Target, glutaredoxin from Dimargaritaceae: MASMLTADGKCRVQVYGSTISGNRKYKTEITKLDHFLQADEIPYEFIDIASNEEAKAYMRRKTKVGMVLPQVFCDGEFRATFEEVAEAVEIYQLRGILGLEDDPVNLDDLSDLNQLTEEQLAQLSAEIEKAPAKVPTRTT

Starting antibody Fv, numbered sequentially along each chain: VH: QVQLQQSGPDVVRPGVSVKISCKGSGYTFNDASMHWVKQSHAKSLEWIGVIYPRQNETKYNQKFKGKAAITVDKSSSTAYLELARLTSEDSAIYYCASSETADLLEYWGQGTSVTVSS VL: DIVLTQSPATLSVTPGDSVSLSCRASQTIVDLLHWYQQKSHESPRLLIKYASELESGIPSRFSGSGSGTDFTLSINSVETEDFGMYFCQQGYDDILTFGAGTKLELK

Here is the predicted structure of the unmutated complex.
Amino acid sequence: MASMLTADGKCRVQVYGSTISGNRKYKTEITKLDHFLQADEIPYEFIDIASNEEAKAYMRRKTKVGMVLPQVFCDGEFRATFEEVAEAVEIYQLRGILGLEDDPVNLDDLSDLNQLTEEQLAQLSAEIEKAPAKVPTRTT
Amino acid sequence: QVQLQQSGPDVVRPGVSVKISCKGSGYTFNDASMHWVKQSHAKSLEWIGVIYPRQNETKYNQKFKGKAAITVDKSSSTAYLELARLTSEDSAIYYCASSETADLLEYWGQGTSVTVSS
Amino acid sequence: DIVLTQSPATLSVTPGDSVSLSCRASQTIVDLLHWYQQKSHESPRLLIKYASELESGIPSRFSGSGSGTDFTLSINSVETEDFGMYFCQQGYDDILTFGAGTKLELK
């Protein structure tokens, strides 16, 4: 938890979203994103661009996906959309793509996993899903 | 060096379609937005729309909905602008422009002239 | 859509003059206001980003200021290569818009 906070005790991870979105896909995704981050014990700040002009401007400056919401940032840098988070969860790389590890994982770097057969990927995913439930002592 | 190379000029009859290409090099294509801008003979600049190759997400100026279609081919790092049902008002120079942000147009192609001749 | 109003439409100057170009937004755009130069027969070129940040390779005689709705591009001691069109553009909204432009021309 300490490596997931700044020196001032603020969250390193930011989730950009909108409290006035009527989009059903967004509402589903923001709920699932919260569950994914909580399951990996990743604290985050929710940033509402509907009510914060400066935050919207910052997201516009740093985004790689325009107005797609939600967007996940770490240390003020764009890291992932919901789709990319969901993909990373399936291969146990959520902390990696968010830059919360010593050797951050990029989804482009994960293209090397395309060399694995579908069966090898399925086996890897099945073994990780068998890991103990979110235990406070988990280090991966 | 970042370079955006556009296809050559087109002279077409009213009512047909045209497809303009823009090939990007010198940067990571999937990490940057690709925009299209129209410049008419009145010299005004009009933003047509953008594509974000990372998610294949597009956004259009409402004025160009139904007129313009923006696509990409990630394997060739090429963006396309298709203009449908051309009229003389579509005669203009069309620019592609890229940026690693959503909010500005950092690198510009050389422009593609489209002339609709009756 | 956010409307950008540029003034004046035309500036006629002698080299060595200092000038200011205005861009006013119809609502706050924070500092997401960018300036482009377009010389005859060329593509537009980014000059200033985020109201006041000079793009790499742009001469220091160019500067920008403002935030919110009122923005200014200044050219200190105009040179002959500076003649052309100047456009402002906002990126705060997901629909990008340009001003109509200011033409800088020889008096």
């Amino acid at each position: 938890m300490a490596s997931m906070l700044t020196a001032d005790g603020k969250c390193r991870v930011q989730v950009y979203g909108s409290t006035i979105s009527g989009n059903r896909k967004y509402k589903t995704e923001i709920t699932k994103l919260d569950h994914f981050l909580q399951a990996d014990e990743i604290p985050y700040e929710f940033i509402d661009i509907a009510s914060n002009e400066e935050a919207k401007a910052y997201m516009r400056r740093k985004t790689k996906v325009g107005m797609v919401l939600p967007q996940v940032f770490c240390d003020g840098e764009f890291r992932a959309t919901f789709e990319e988070v969901a993909e990373a969860v399936e291969i146990y790389q959520l902390r990696g793509i968010l830059g919360l590890e010593d050797d951050p994982v990029n989804l482009d770097d994960l293209s090397d996993l395309n060399q694995l057969t579908e069966e090898q990927l399925a086996q890897l995913s099945a073994e990780i899903e068998k890991a103990p439930a979110k235990v406070p002592t988990r280090t991966t | 060096q970042v370079q955006l190379q556009q296809s050559g000029p087109d002279v077409v009859r009213p009512g047909v379609s045209v497809k303009i290409s823009c090939k990007g090099s010198g940067y990571t294509f999937n990490d940057a937005s690709m925009h299209w801008v129209k410049q008419s003979h009145a010299k005004s600049l009009e933003w047509i729309g953008v594509i974000y190759p990372r998610q294949n997400e597009t956004k259009y100026n409402q004025k160009f909905k139904g007129k313009a279609a923006i696509t990409v081919d990630k394997s060739s790092s090429t963006a396309y602008l298709e203009l449908a049902r051309l009229t003389s008002e579509d005669s203009a120079i069309y620019y592609c422009a890229s940026s690693e942000t959503a909010d500005l147009l950092e690198y510009w192609g050389q422009g593609t002239s489209v002339t609709v001749s009756s | 859509d956010i409307v950008l109003t540029q003034s004046p439409a035309t500036l006629s100057v002698t080299p060595g003059d200092s000038v200011s170009l205005s861009c006013r937004a119809s609502q706050t755009i924070v500092d997401l206001l960018h300036w482009y130069q377009q010389k005859s027969h060329e593509s537009p070129r980014l000059l200033i980003k985020y109201a006041s940040e000079l793009e790499s390779g742009i001469p220091s005689r160019f500067s920008g200021s403002g935030s919110g709705t009122d923005f200014t591009l200044s050219i200190n001691s105009v040179e002959t290569e500076d003649f052309g069109m100047y456009f402002c553009q906002q990126g705060y909204d997901d629909i990008l818009t340009f001003g109509a432009g200011t033409k800088l021309e020889l008096k």

All structures and binding outcomes described here were computed, not measured in the laboratory.

## Round 1: heavy 100 and light 94

In this round, heavy Glu100Ser/light Asp94Glu left predicted binding about the same. Heavy Glu100, in CDR-H3, had only grazed target Thr63, and the smaller, uncharged serine remained at the margin of the interface. In CDR-L3, light Glu94 lay against target Met67 as the aspartate had, with the same charge on a side chain one methylene longer. Neither change was carried forward, and the starting design remained the incumbent, the best design so far.

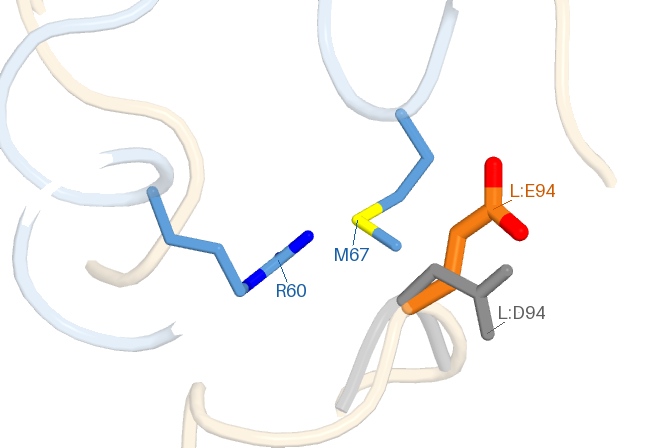
Light Asp94Glu with target Arg60 and Met67, showing the old side chain in gray, the new one in orange and target residues in blue. These views use one predicted model apiece and draw its polar contacts as dashes; the text counts only contacts that most of the models share.

## Round 2: heavy 102 and light 50

Under heavy Ala102Trp/light Tyr50Gln, modelled binding was worse. Heavy Ala102, in CDR-H3, had rested against target Arg60 and hydrogen-bonded to it through the backbone. Tryptophan gave up those interactions and lay along target Thr63 to Gly66, while heavy Arg54 and Gln55 lost contacts in CDR-H2. Light Gln50, in CDR-L2, preserved the tyrosine's contact with target Arg61. The indole may have been too bulky for the alanine's place, although the pairing left its role unproven. Both changes were discarded.

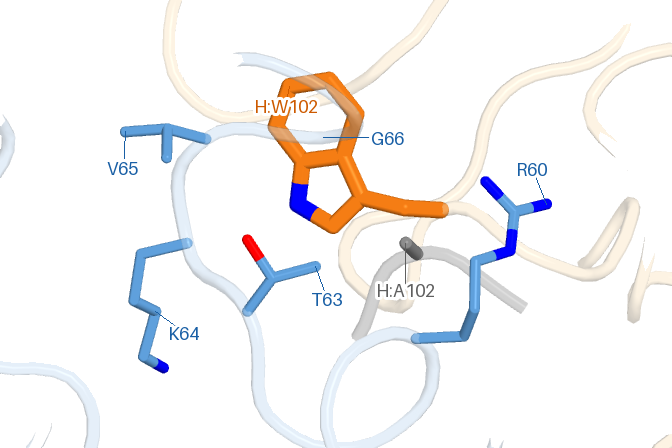
Heavy Ala102Trp with target Arg60 and Thr63 to Gly66.

## Round 3: heavy 103 and light 28

With heavy Asp103Tyr/light Thr28Gln, the binder was predicted to hold the target far less firmly. Heavy Asp103, in CDR-H3, had only brushed target Arg60 and Arg61. Tyrosine packed against Arg60, but neighbouring heavy Ala102 lost its hydrogen bonds to that arginine. In CDR-L1, light Gln28 lost the threonine's marginal contact with target Glu53, and light Val30 also parted from that glutamate. Replacing an acid with a large ring beside two arginines was a plausible cause, but was not tested alone. The incumbent was retained.

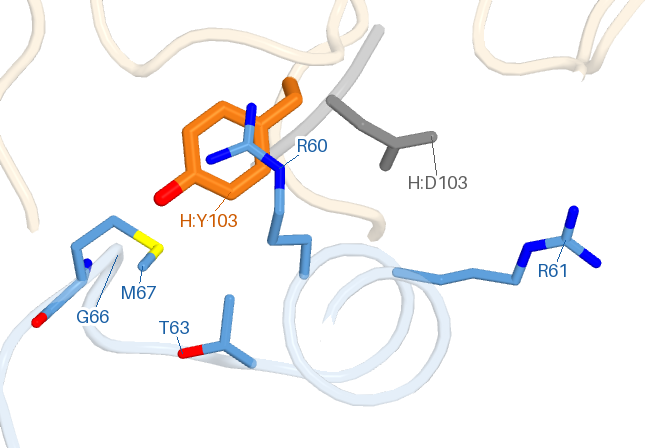
Heavy Asp103Tyr with target Arg60, Arg61, Thr63, Gly66 and Met67.

## Round 4: heavy 57 and light 94

The computed verdict on heavy Glu57Asp/light Asp94Glu was that binding held about steady. Shortening heavy residue 57, in CDR-H2, reduced its packing against target Val68 to a glancing contact, while light Glu94 again met target Met67. Heavy Ala102 lost its hydrogen bond to the backbone of target Arg60, and heavy Glu100 gained a backbone hydrogen bond to target Lys64, perhaps in compensation. Neither change was kept.

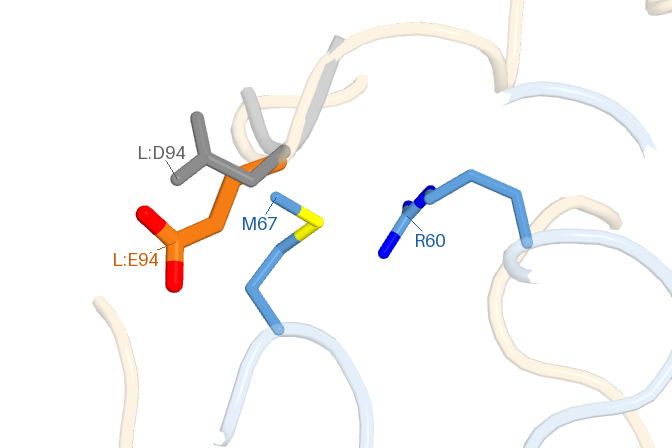
Light Asp94Glu with target Arg60 and Met67.

## Round 5: light 92

After light Tyr92Asp, the binder was expected to bind far more loosely. This CDR-L3 tyrosine had covered Glu53, Lys56 and Ala57 on a target helix. Aspartate exchanged that packing for a salt bridge to Lys56. Further salt bridges appeared nearby, but heavy Arg54 came away from target Val65 and Phe78, and heavy Thr101 from target Arg61. Ion pairs, which must compete with water, apparently could not replace the broad contact of an aromatic ring. The tyrosine stayed.

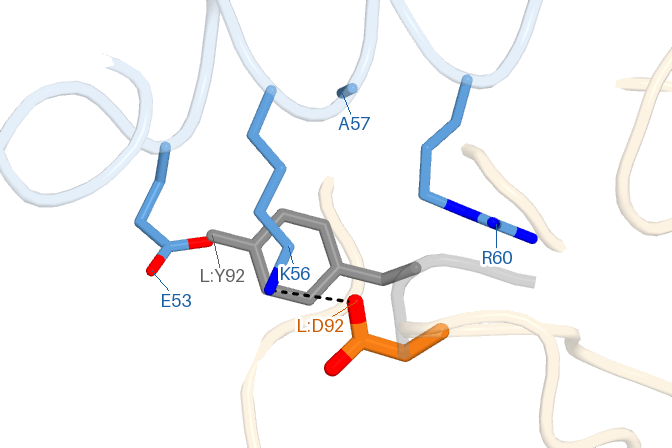
Light Tyr92Asp with target Glu53, Lys56, Ala57 and Arg60.

## Round 6: light 32

In the model, light Leu32Arg made the binder adhere less well to the target. The CDR-L1 leucine had sat against target Ala57 and Arg60. Arginine formed a salt bridge with target Glu54 but brought its positive charge close to target Arg61. The binder shifted on the target, and heavy Ala102 lost its hydrogen bonds to Arg60. Charge repulsion and the loss of compact nonpolar packing probably outweighed the new ion pair. The change was rejected.

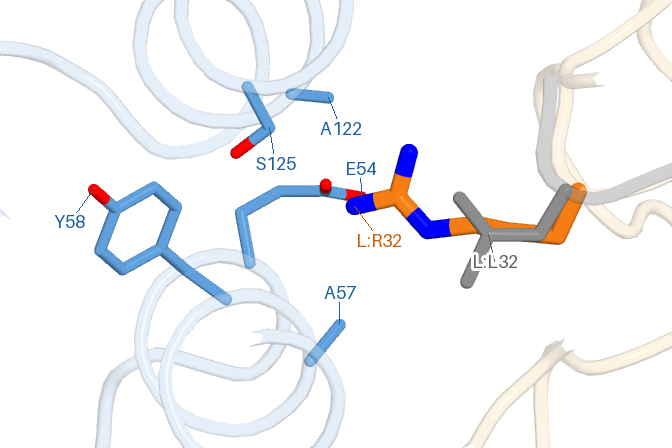
Light Leu32Arg, with the old binder superimposed on the new pose, near target Glu54, Ala57, Tyr58, Ala122 and Ser125.

## Round 7: light 92

Under light Tyr92Trp, predicted binding was worse. Tryptophan covered target Glu53, Lys56 and Ala57 as tyrosine had, so the local contacts did not explain the decline. The losses lay in CDR-H2, where heavy Arg54 left target Val65, heavy Gln55 lost its hydrogen bond to target Thr81, and heavy Glu57 left target Val68. The larger ring may have subtly altered how the Fv was seated. The incumbent stood.

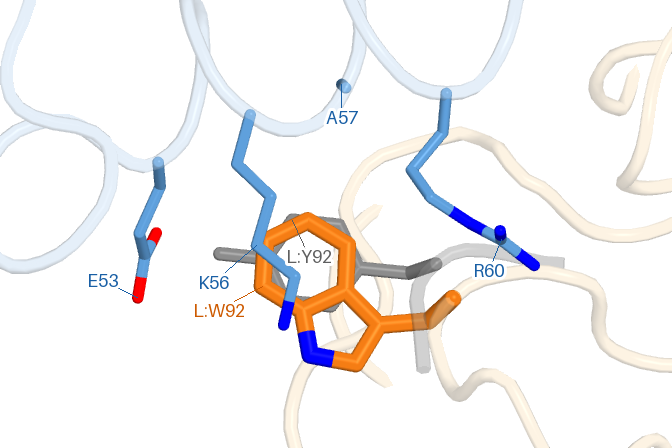
Light Tyr92Trp with target Glu53, Lys56, Ala57 and Arg60.

## Round 8: light 50 and 93

With light Tyr50Gln/Asp93Glu, the modelled binder held the target about as firmly as before. Light Gln50 maintained the packing against target Arg61. In CDR-L3, light Glu93 kept the backbone hydrogen bond to target Arg60, and its longer side chain reached target Lys56 to form a salt bridge. That gain may have been offset elsewhere, since light Glu53 lost its salt bridge to target Arg61 and heavy Ala102 its bond to the backbone of target Arg60. Neither change was adopted.

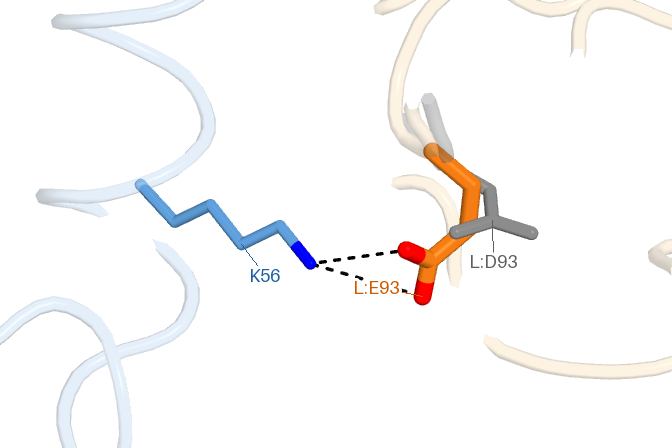
Light Asp93Glu with target Lys56.

## Round 9: heavy 31 and light 30

For heavy Asp31Asn/light Val30Thr, the computed verdict was that binding worsened. Heavy Asp31, in CDR-H1, had lain against target Lys64, which the neutral asparagine scarcely reached. In CDR-L1, light Thr30 kept the valine's contact with target Ala57 but not with target Glu53, and light Tyr92 lost its own contact with Ala57. Both changes roughly preserved shape, so the missing charge, the added polarity or both may have been responsible. Both were dropped.

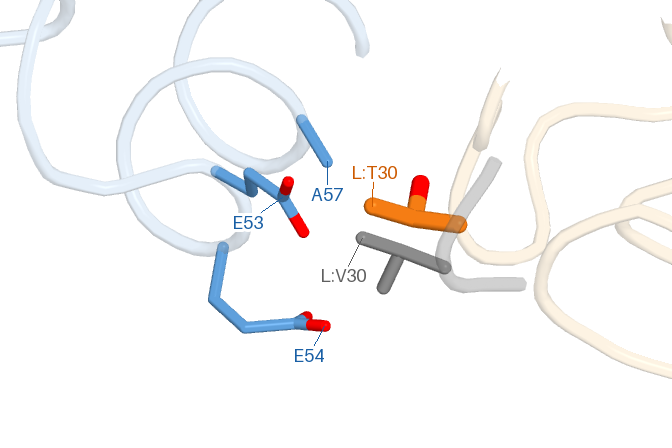
Light Val30Thr with target Glu53, Glu54 and Ala57.

## Round 10: heavy 55 and 100

After heavy Gln55Ile/Glu100Ser, the binder was expected to bind more tightly. Heavy Gln55, in CDR-H2, had touched target Val65 and Thr81 and hydrogen-bonded to the latter. Isoleucine gave up that bond and packed against target Val65 and Val68, a nonpolar pair suited to a branched hydrocarbon. Heavy Ser100 remained peripheral, grazing target Thr63 and Lys64. The serine had brought no evident gain in round 1, which hinted at a role for the isoleucine, but neither change was tested alone. Both were carried forward in the new incumbent.

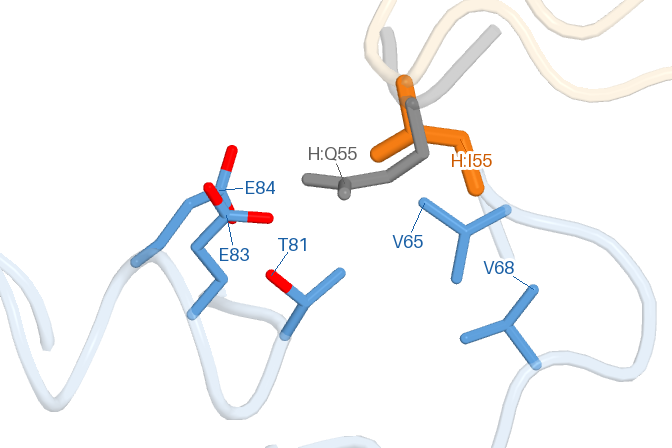
Heavy Gln55Ile with target Val65, Val68, Thr81, Glu83 and Glu84.

## Round 11: light 94

On this background, light Asp94Glu left the binder's predicted grip essentially unaltered. In the incumbent, the aspartate both touched target Met67 and formed a salt bridge with target Arg60. Glutamate kept only the Met67 contact, suggesting that this salt bridge contributed little. The change was not retained.

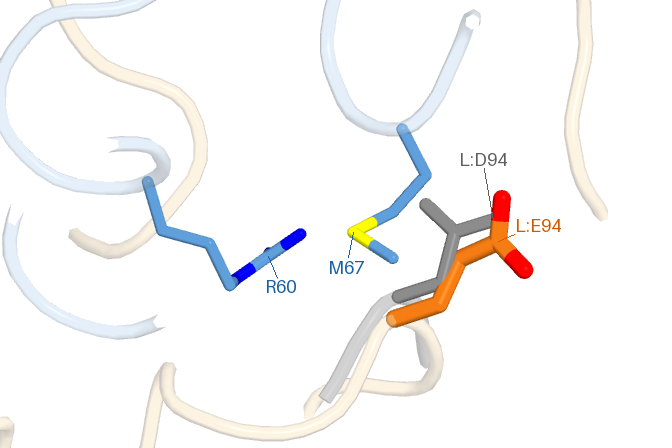
Light Asp94Glu with target Arg60 and Met67.

## Round 12: light 92 and 94

Under light Tyr92Phe/Asp94Glu, computed binding was largely unaffected. The incumbent's light Tyr92 lay against target Lys56 and Ala57, and phenylalanine stayed on the same helix, against Glu53 and Lys56. Light Glu94 again kept target Met67 and lost the salt bridge to target Arg60. Because that change had been neutral alone, the tyrosine hydroxyl appeared dispensable. The incumbent was unchanged.

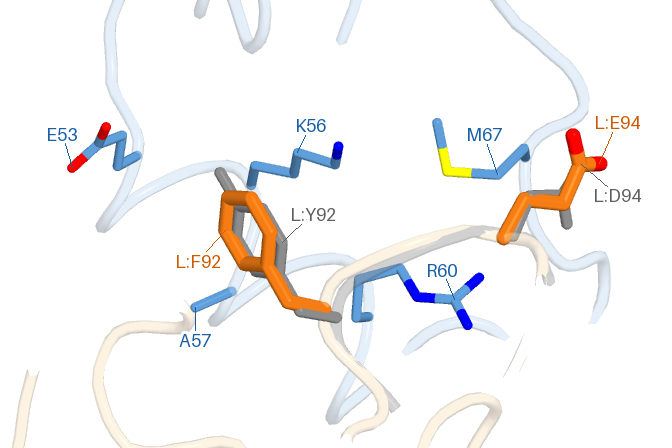
Light Tyr92Phe/Asp94Glu with target Glu53, Lys56, Ala57, Arg60 and Met67.

## Round 13: heavy 57

With heavy Glu57Asn, the binder was predicted to hold the target more firmly. In the incumbent, this CDR-H2 glutamate made no consistent contact with the target. Asparagine hydrogen-bonded to the backbone of target Val65 and packed against target Val68. An amide can donate a hydrogen bond whereas a carboxylate cannot, which may explain why the similarly sized aspartate showed no benefit in round 4, albeit on another background and with a second change. Heavy Asn57 joined the incumbent.

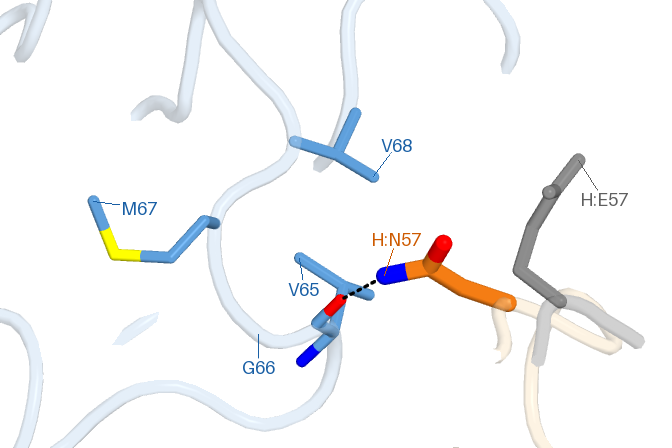
Heavy Glu57Asn with target Val65, Gly66, Met67 and Val68.

## Round 14: heavy 29

The computed verdict on heavy Phe29Ile was that binding improved. Neither residue at this CDR-H1 position made lasting contact with the target. Elsewhere, light Leu32 regained the packing against target Arg60 that it had lost in round 13, and light Tyr92 lost a backbone hydrogen bond to the same arginine. These contacts did not explain the gain, though an indirect effect on loop shape was possible. The change was kept.

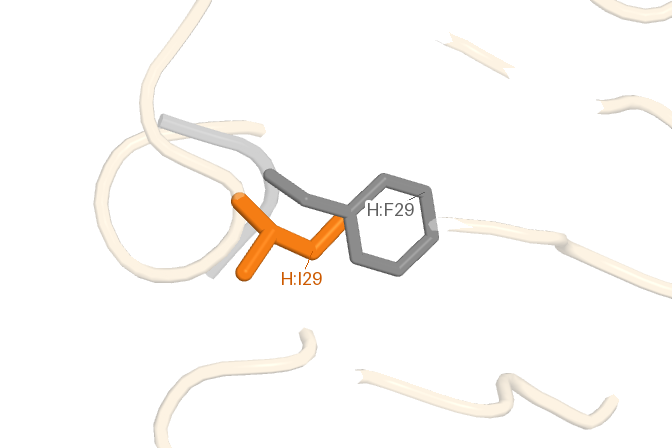
Heavy Phe29Ile, with no target residue near enough to be drawn.

## Final design and target preferences

The best design carried heavy Phe29Ile/Gln55Ile/Glu57Asn/Glu100Ser with the original light chain. It was predicted to bind far better than the starting design, and its interface was modelled with confidence.

Final sequence: VH: QVQLQQSGPDVVRPGVSVKISCKGSGYTINDASMHWVKQSHAKSLEWIGVIYPRINNTKYNQKFKGKAAITVDKSSSTAYLELARLTSEDSAIYYCASSSTADLLEYWGQGTSVTVSS VL: DIVLTQSPATLSVTPGDSVSLSCRASQTIVDLLHWYQQKSHESPRLLIKYASELESGIPSRFSGSGSGTDFTLSINSVETEDFGMYFCQQGYDDILTFGAGTKLELK

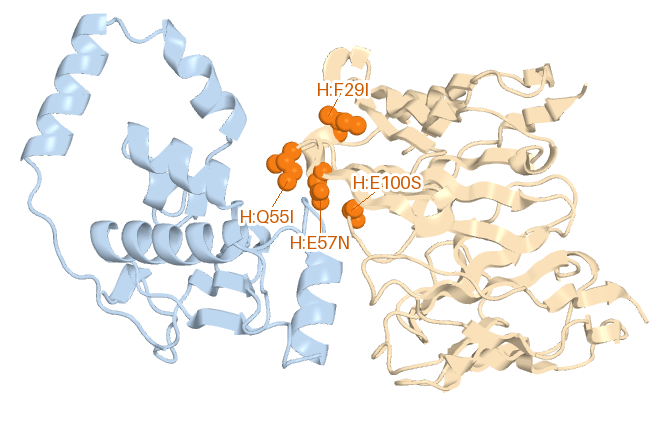
The whole final complex, with the target in pale blue, the binder in pale orange and side chains that differ from the start as orange spheres.

Against the target helix spanning Glu53 to Arg61, the predictions favored a single aromatic ring, tyrosine or phenylalanine, at light 92, and a compact nonpolar side chain at light 32 and possibly light 30. Target Arg60 was held by backbone hydrogen bonds from heavy Ala102, light Gly91 and light Asp93, an arrangement that seemed to suit small residues at heavy 102 and 103. Target Arg61 was met by heavy Thr101, light Tyr50 and light Glu53.

At the target loop spanning Lys64 to Val68, the predictions favored a neutral amide at heavy 57 and a branched hydrophobic residue at heavy 55, the latter tested only together with heavy Ser100. Heavy Asp31 lay against target Lys64, where an acid may be preferable. Heavy Tyr52 also covered this loop, and heavy Arg54 engaged target Phe78, Arg79 and Glu84, but neither was varied. Outside the contact surface, isoleucine was favored over phenylalanine at heavy 29.

The predictions argued against aspartate or tryptophan at light 92, arginine at light 32 and, less certainly, large aromatics at heavy 102 or 103. Exchanges between aspartate and glutamate brought no evident gain, and salt bridges acquired at the expense of packing against the helix accompanied weaker predicted binding.